# Fitting a helical minibinder to a PAS/PAC domain

How can two short helices cover a surface that mixes oily patches with charged side chains? This site, on a PAS/PAC domain from Sphingomonadales, offers nonpolar groups to bury, backbone atoms to hydrogen-bond and charges of both signs to accommodate. All structures and binding outcomes here are computed predictions, and none comes from an experiment.

Target sequence: MASILQQMFDRSSVALTLADENQEDCPLIAINNRFTEVTGYPAEDVIGRNCRFLQPTGGAGPVRDDIRAFIDTPDRSEGRFLIANVTRDGTPFLNIVYLARLHGPSGERFILGSQFNVDLDQSRVFIYERSLRESLNDIRNLFSDHDWTMLGSMSAIANSAALIAQFRLDREGASE

Starting binder, 70 residues: MTREELRRELERILRELRRDFRDFERQFRRTLREYPDDPALQRRVRILMREDRAMYRADVRKVRRLLRAL

Structure prediction before any mutation:
């Protein structure tokens, strides 16, 4: 699982993180290479830490409250947040953060995260969203093979389209 | 999964898309208010809002098309 997940993470063109909600303070347990490219933080500096290290000195103000509310509302499957963050070398950037919950068969509770640095002109948000959906679909398929459930409408839209296609094929076969 | 179960799932997805869009629009507007004297940031946030609105509308159209196909 862990090695296959990391390989899938590292194939993705979007920044990805995984945090463990069952551990104290929801620490990061995995990141990919793209996350390091966006933020400047290598894995050895951030694994075991809460992602608040990306926030500027003096705190995040009202945007931090939105992410805190998401974390404190376990029924919420996903969310998107526009937040001011800081790279490892102190460069401020505006970040679109996507969060989605993953639930495991033994009570595991993870938060999958993705980050988009809006100050990078070469990336358009619609390209990011398409790439994120592709990555989420791959992760969902991996985790479904191990009885995990990814929550969130972004992954569910892709899954529902496939289910409708199969539903139609089954009905056409039955009608014949 | 039955036709009715799939319809309910698609309708749930539509409600979640609308909620997510409204929440994110509030965040864009708040950011614009918090940085009134930064015209470069103002322009970038407005571009992001336009792109997000277009993606939201495309997602809604896709889900509605799937609902009609049931």
């Amino acid at each position: 699982m862990a090695s296959i997940l990391q390989q899938m993470f590292d194939r993705s063109s979007v920044a990805l993180t995984l945090a463990d909600e069952n551990q104290e303070d929801c620490p990061l347990i995995a990141i990919n290479n793209r996350f390091t490219e966006v933020t400047g933080y290598p894995a050895e500096d951030v694994i075991g830490r809460n992602c608040r290290f990306l926030q500027p000195t003096g705190g995040a103000g009202p945007v931090r409250d939105d992410i805190r509310a998401f974390i404190d509302t376990p029924d919420r499957s996903e969310g998107r947040f526009l937040i001011a963050n800081v790279t490892r070398d102190g460069t401020p950037f505006l970040n679109i953060v996507y969060l989605a919950r993953l639930h495991g068969p033994s009570g595991e509770r993870f938060i999958l995260g993705s980050q988009f640095n809006v100050d990078l002109d070469q990336s358009r948000v619609f390209i990011y969203e398409r790439s994120l959906r592709e990555s989420l679909n791959d992760i969902r398929n991996l985790f479904s093979d191990h009885d995990w459930t990814m929550l969130g409408s972004m992954s569910a839209i892709a899954n529902s389209a496939a289910l409708i296609a199969q539903f139609r094929l089954d009905r056409e076969g039955a009608s014949e | 999964m039955t036709r009715e179960e799939l319809r309910r799932e698609l309708e749930r997805i539509l409600r979640e898309l609308r909620r997510d869009f409204r929440d994110f629009e509030r965040q864009f507007r708040r950011t614009l208010r918090e940085y009134p004297d930064d015209p470069a940031l103002q322009r970038r946030v407005r571009i992001l809002m336009r792109e997000d609105r277009a993606m939201y509308r495309a997602d809604v159209r896709k889900v509605r098309r799937l609902l009609r196909a049931l």

Each mutant is built on the current lead, the best design so far, and compared with it. Replacements are always in the binder, and target residues are marked as such.

## The edges of the interface

Q: What happens with L6E and Y35A?

A: Predicted binding is greatly reduced. L6, in helix 1, lay against target L163 and I164, while loop residue Y35 only grazed target A84. The mutant cannot be placed reliably. A charge on that oily patch may be costly, though neither replacement is tested alone.

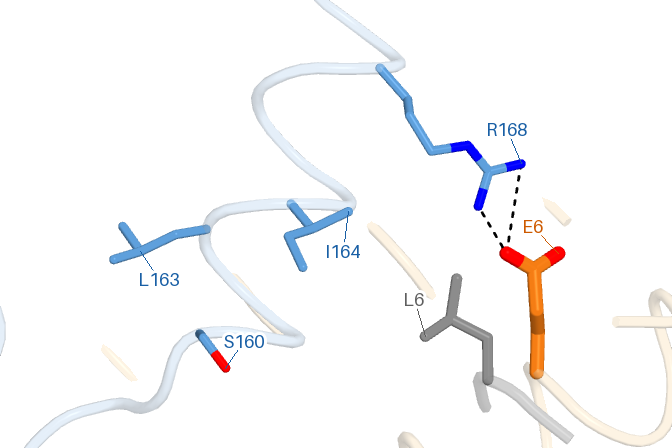
L6E near target L163 and I164, with the old side chain gray, the new one orange and target residues blue. Only one of the repeated predictions is pictured each time, with dashes for its possible hydrogen bonds; only those that persist from model to model count as bonds in the text.

Q: How do E34R and L41W fare?

A: They are predicted to impair binding severely, leaving no dependable bound structure. E34 in helix 1 brushed target P62, and L41 in helix 2 brushed target L94. Such light contacts do not explain the loss.

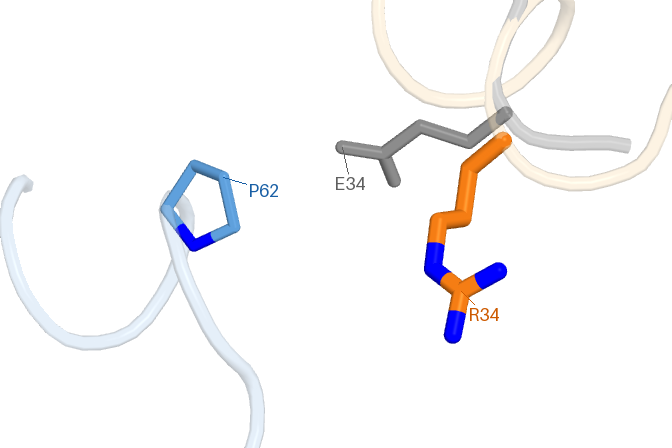
E34R beside target P62.

## The middle of the helices

Q: What follows from R8A, D20S, M55I and A58G?

A: Predicted binding is improved, and this mutant becomes the current lead. In helix 1, S20 trades a salt bridge with target R80 for hydrogen bonds to that residue, including a backbone bond. In helix 2, I55 still meets target F126 and E129 but leaves target V125. Positions 8 and 58 make no lasting contact before or after. Binder L6 gains target F167, and binder V63 gains target I157. Small, polar serine may fit well here, but the credit belongs to the whole set.

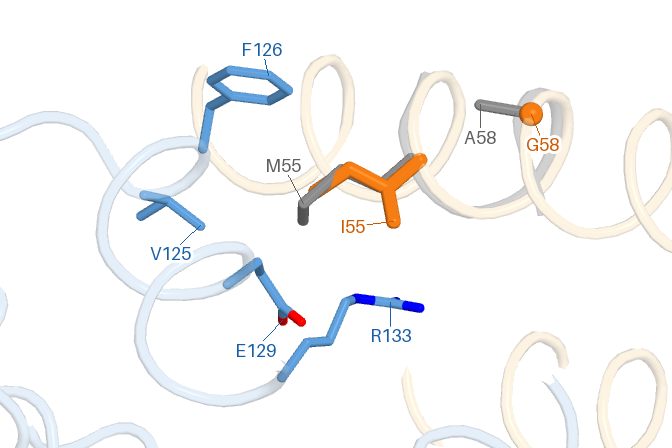
M55I and A58G with target V125, F126, E129 and R133.

Q: What does E16Q do alone?

A: Predicted binding is much weaker. E16 in helix 1 sat near the like charge of target E78, whereas neutral Q16 skims target S77, E78, G152 and S153. Further along, binder Q27 gives up its hydrogen bonds to the backbone of target R80 and L82 and bonds to target D66. That rearrangement may outweigh any relief from repulsion.

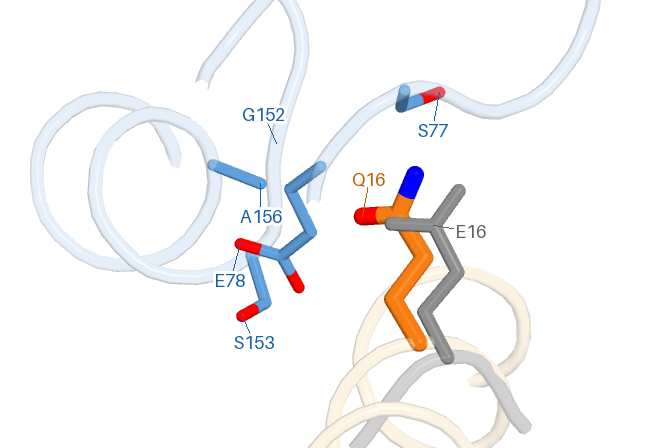
E16Q among target S77, E78, G152 and S153.

Q: And E16D with R19F?

A: This pair is predicted to improve binding and joins the current lead. The shorter D16 remains near target E78. F19, also in helix 1, lightly touches target R76, where R19 had no stable contact, while binder L6 loses target I164. These contacts do not clearly explain the gain.

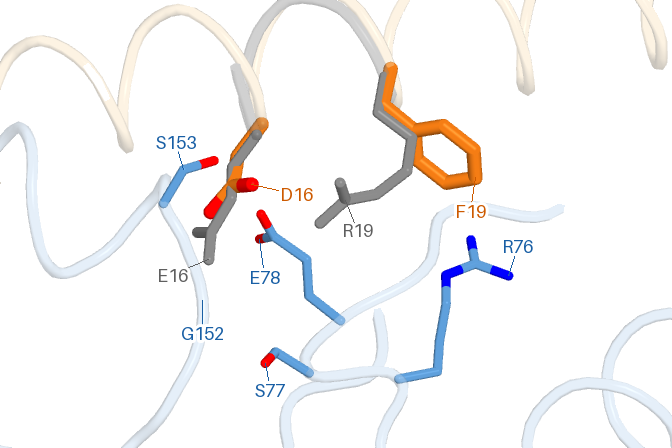
E16D and R19F near target R76 and E78.

## Contacts along both helices

Q: What comes of E9Q, L10K, Q27D and E51Y?

A: Predicted binding is sharply reduced, and the binder's placement becomes uncertain. In helix 1, E9 grazed target A156, L10 grazed target S160 and I164, and Q27 bonded to the backbone of target R80 and L82. E51 in helix 2 rested on target V125. Aspartate is shorter than glutamine and lacks its hydrogen-bond donor, which is one possible cause.

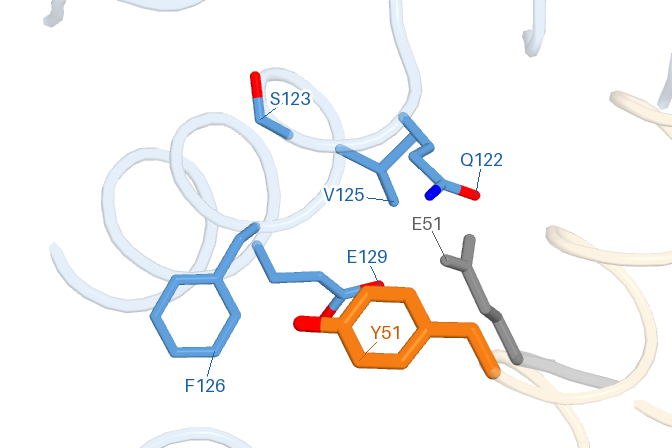
E51Y near target V125, F126 and E129.

Q: What about E9K, E34L, R44W and D59F?

A: Predicted binding is far weaker, and the binder shifts. K9 loses a faint contact with target A156, and L34 moves from target P62 to brush target V63. In helix 2, W44 leaves target V118, while F59 keeps target I157 but cannot form the salt bridge to target R133. Binder L6, I55 and K62 also lose packing, so the damage appears widespread.

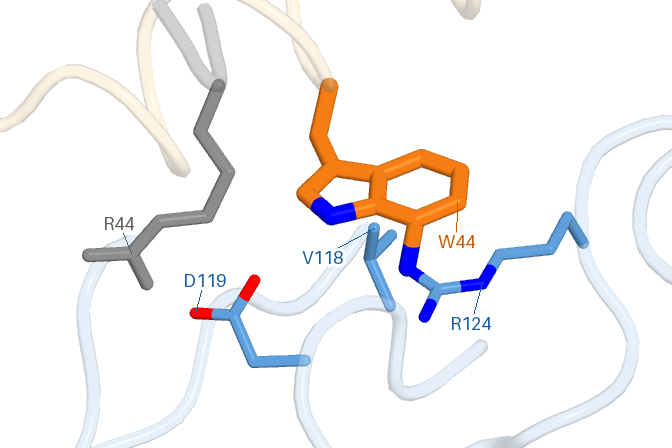
R44W with target V118, D119 and R124.

Q: How does the binder respond to R30Y and L48I?

A: They are predicted to impair binding greatly. In helix 1, Y30 lies against target P62, whereas R30 formed a salt bridge with target D66. Position 48 in helix 2 still touches target V118. The binder shifts, its L41 gaining target L94 while its L17 loses target I157 and its S20 loses a hydrogen bond to target R80. The salt bridge may have helped hold it in register.

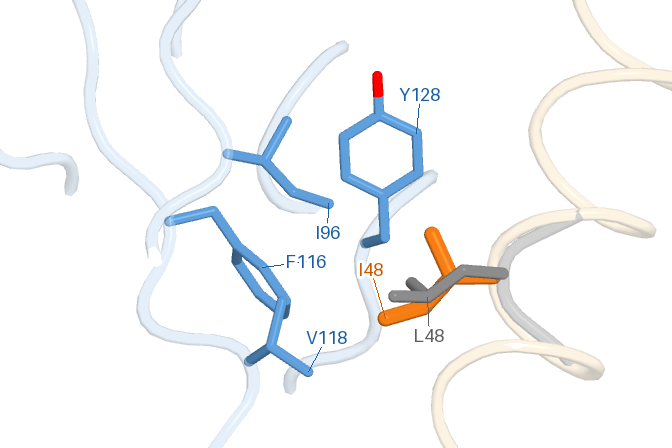
L48I near target I96 and V118, with the old binder laid onto the new pose.

## The target helix around I157 and I164

Q: What is the effect of I13V, L41G, V45Q and L70M?

A: Predicted binding is heavily reduced, with no credible placement. I13 in helix 1 covered target A156 and I157, and terminal L70 covered target I164 and F167. In helix 2, L41 and V45 both grazed target L94, and V45 also target L82. Lost nonpolar bulk or a helix loosened by glycine could be responsible.

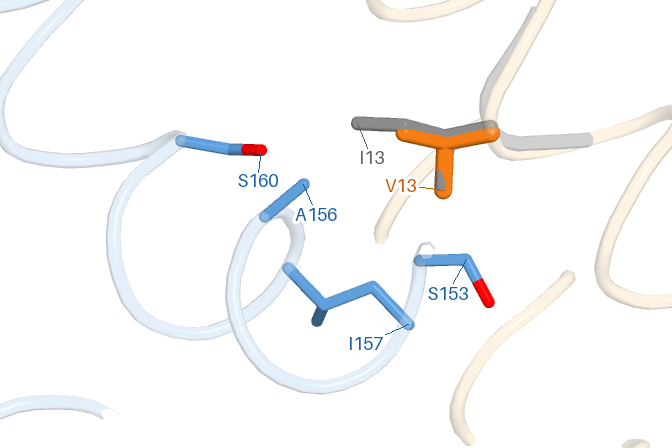
I13V by target A156 and I157, with the mutant laid onto the earlier pose.

Q: What do D59S and L70K bring?

A: Much weaker predicted binding. S59 loses both the salt bridge to target R133 and the packing against target I157, and K70 leaves target I164 and F167. Binder L6, I13 and K62 lose contacts on the same target helix. Both replacements tried at position 59 remove the acid, suggesting that it matters, though neither is made alone.

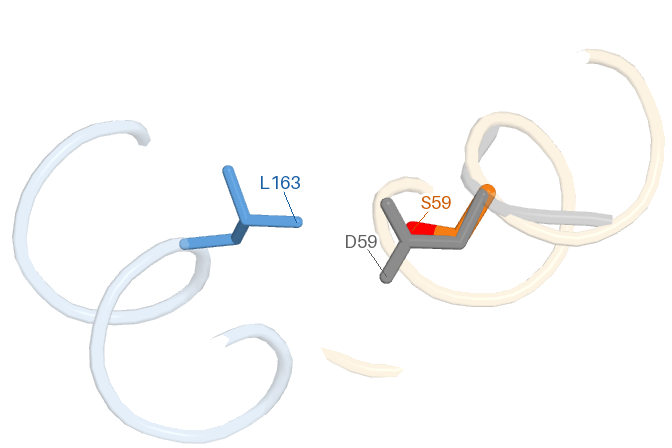
D59S with target L163 drawn and the old binder laid onto the new pose.

## The target strand from R80 to L82

Q: Where do L10K, S20Q, Q27D and L66T lead?

A: Predicted binding is far weaker, and no trustworthy complex emerges. S20 and Q27 hydrogen-bonded to this strand, L10 skimmed target S160 and I164, and L66 in helix 2 covered target A161 and I164. Polar and oily contacts may both suffer. L10K and Q27D only ever appear together, so their effects cannot be separated.

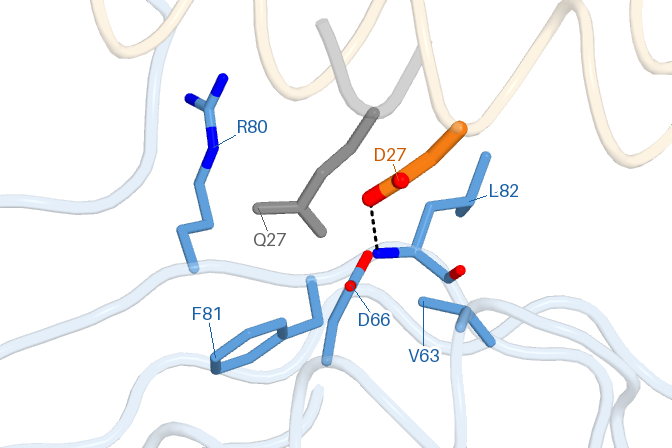
Q27D near target R80, F81 and L82.

Q: What happens with F24K and E34K?

A: These helix 1 replacements are predicted to impair binding severely, and the bound position is unresolved. F24 nestled among target R80, F81, L82 and I96, while E34 rested on target P62. Putting lysine into a largely oily pocket beside an arginine is a plausible, unproven cause.

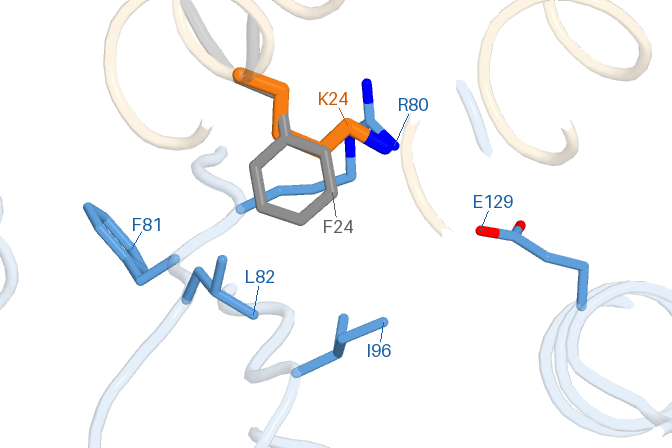
F24K among target R80, F81, L82 and I96, with the mutant laid onto the earlier pose.

Q: What does F28I do alone?

A: Predicted binding is stronger, and the replacement enters the current lead. F28 in helix 1 pressed against target L82, which I28 only brushes. Binder L48 moves from target V118 onto target L82 and I96. The smaller side chain may make room for helix 2 to settle there.

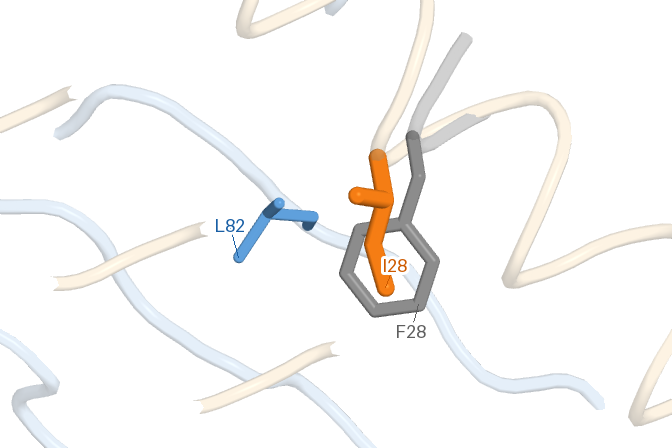
F28I beside target L82.

## The ends of the binder and their partners

Q: How do E9I and A69K fare?

A: Predicted binding is greatly reduced. I9 loses light contacts with target A156 and S160. K69, at the end of helix 2, keeps the backbone hydrogen bond to target R168 but loses alanine's packing against it, possibly through charge repulsion. Binder D16 gains target S153, while binder K62 and V63 leave target I157.

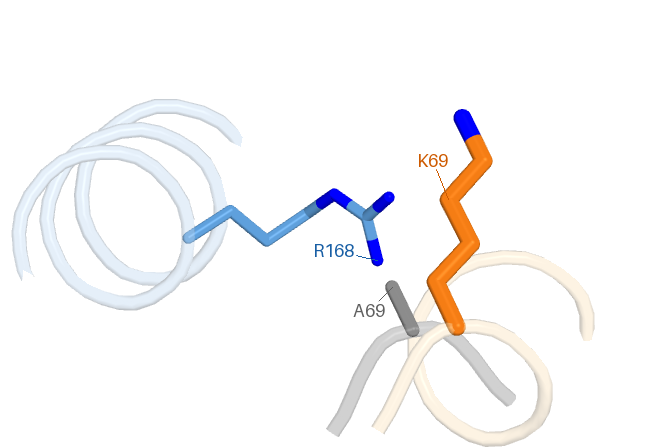
A69K beside target R168.

Q: And R3M with Q27W?

A: Predicted binding is much weaker, with no reliable placement. R3, early in helix 1, lay on target F167 near the like charge of target R171. Q27 lay on target F81 and bonded to the neighbouring backbone. Bulky tryptophan probably cannot reproduce those bonds, though R3M may contribute.

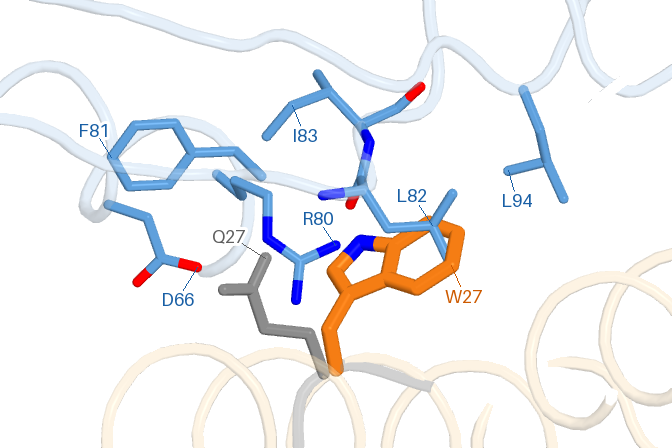
Q27W near target R80, F81 and L82, with the mutant laid onto the earlier pose.

## What this target wants

The best design carries R8A, E16D, R19F, D20S, F28I, M55I and A58G. Its predicted binding is far stronger than that of the starting binder, and its interface is modelled with confidence.

Final sequence: MTREELRAELERILRDLRFSFRDFERQIRRTLREYPDDPALQRRVRILMREDRAIYRGDVRKVRRLLRAL

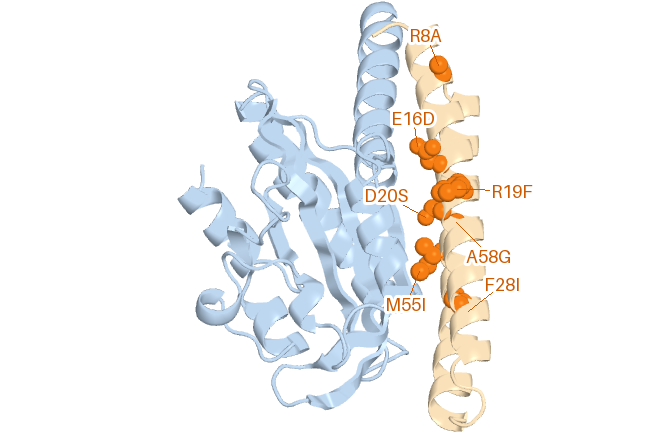
The final complex, with the target pale blue, the binder pale orange and the changed side chains as orange spheres.

The predictions favor nonpolar side chains at binder positions 6, 10, 13, 17, 63 and 66, along the target helix bearing I157 and I164. They favor binder F24 and L48 against target L82 and I96, isoleucine over phenylalanine at nearby position 28, and binder I55 against target V125 and F126.

Around these patches, the preferred design hydrogen-bonds to the target strand through S20 and Q27. Binder D23, R30, R44, D52 and D59 form salt bridges with target R76, D66, D119, R80 and R133, respectively.

The predictions argue against glutamine at binder position 16, even though an acid there sits near another acid. They also caution against adding charges to the oily contacts, replacing binder Q27, removing the salt bridges at binder positions 30 and 59, or placing lysine beside target R168. Those cautions are less certain, since each rests on mutants with several replacements.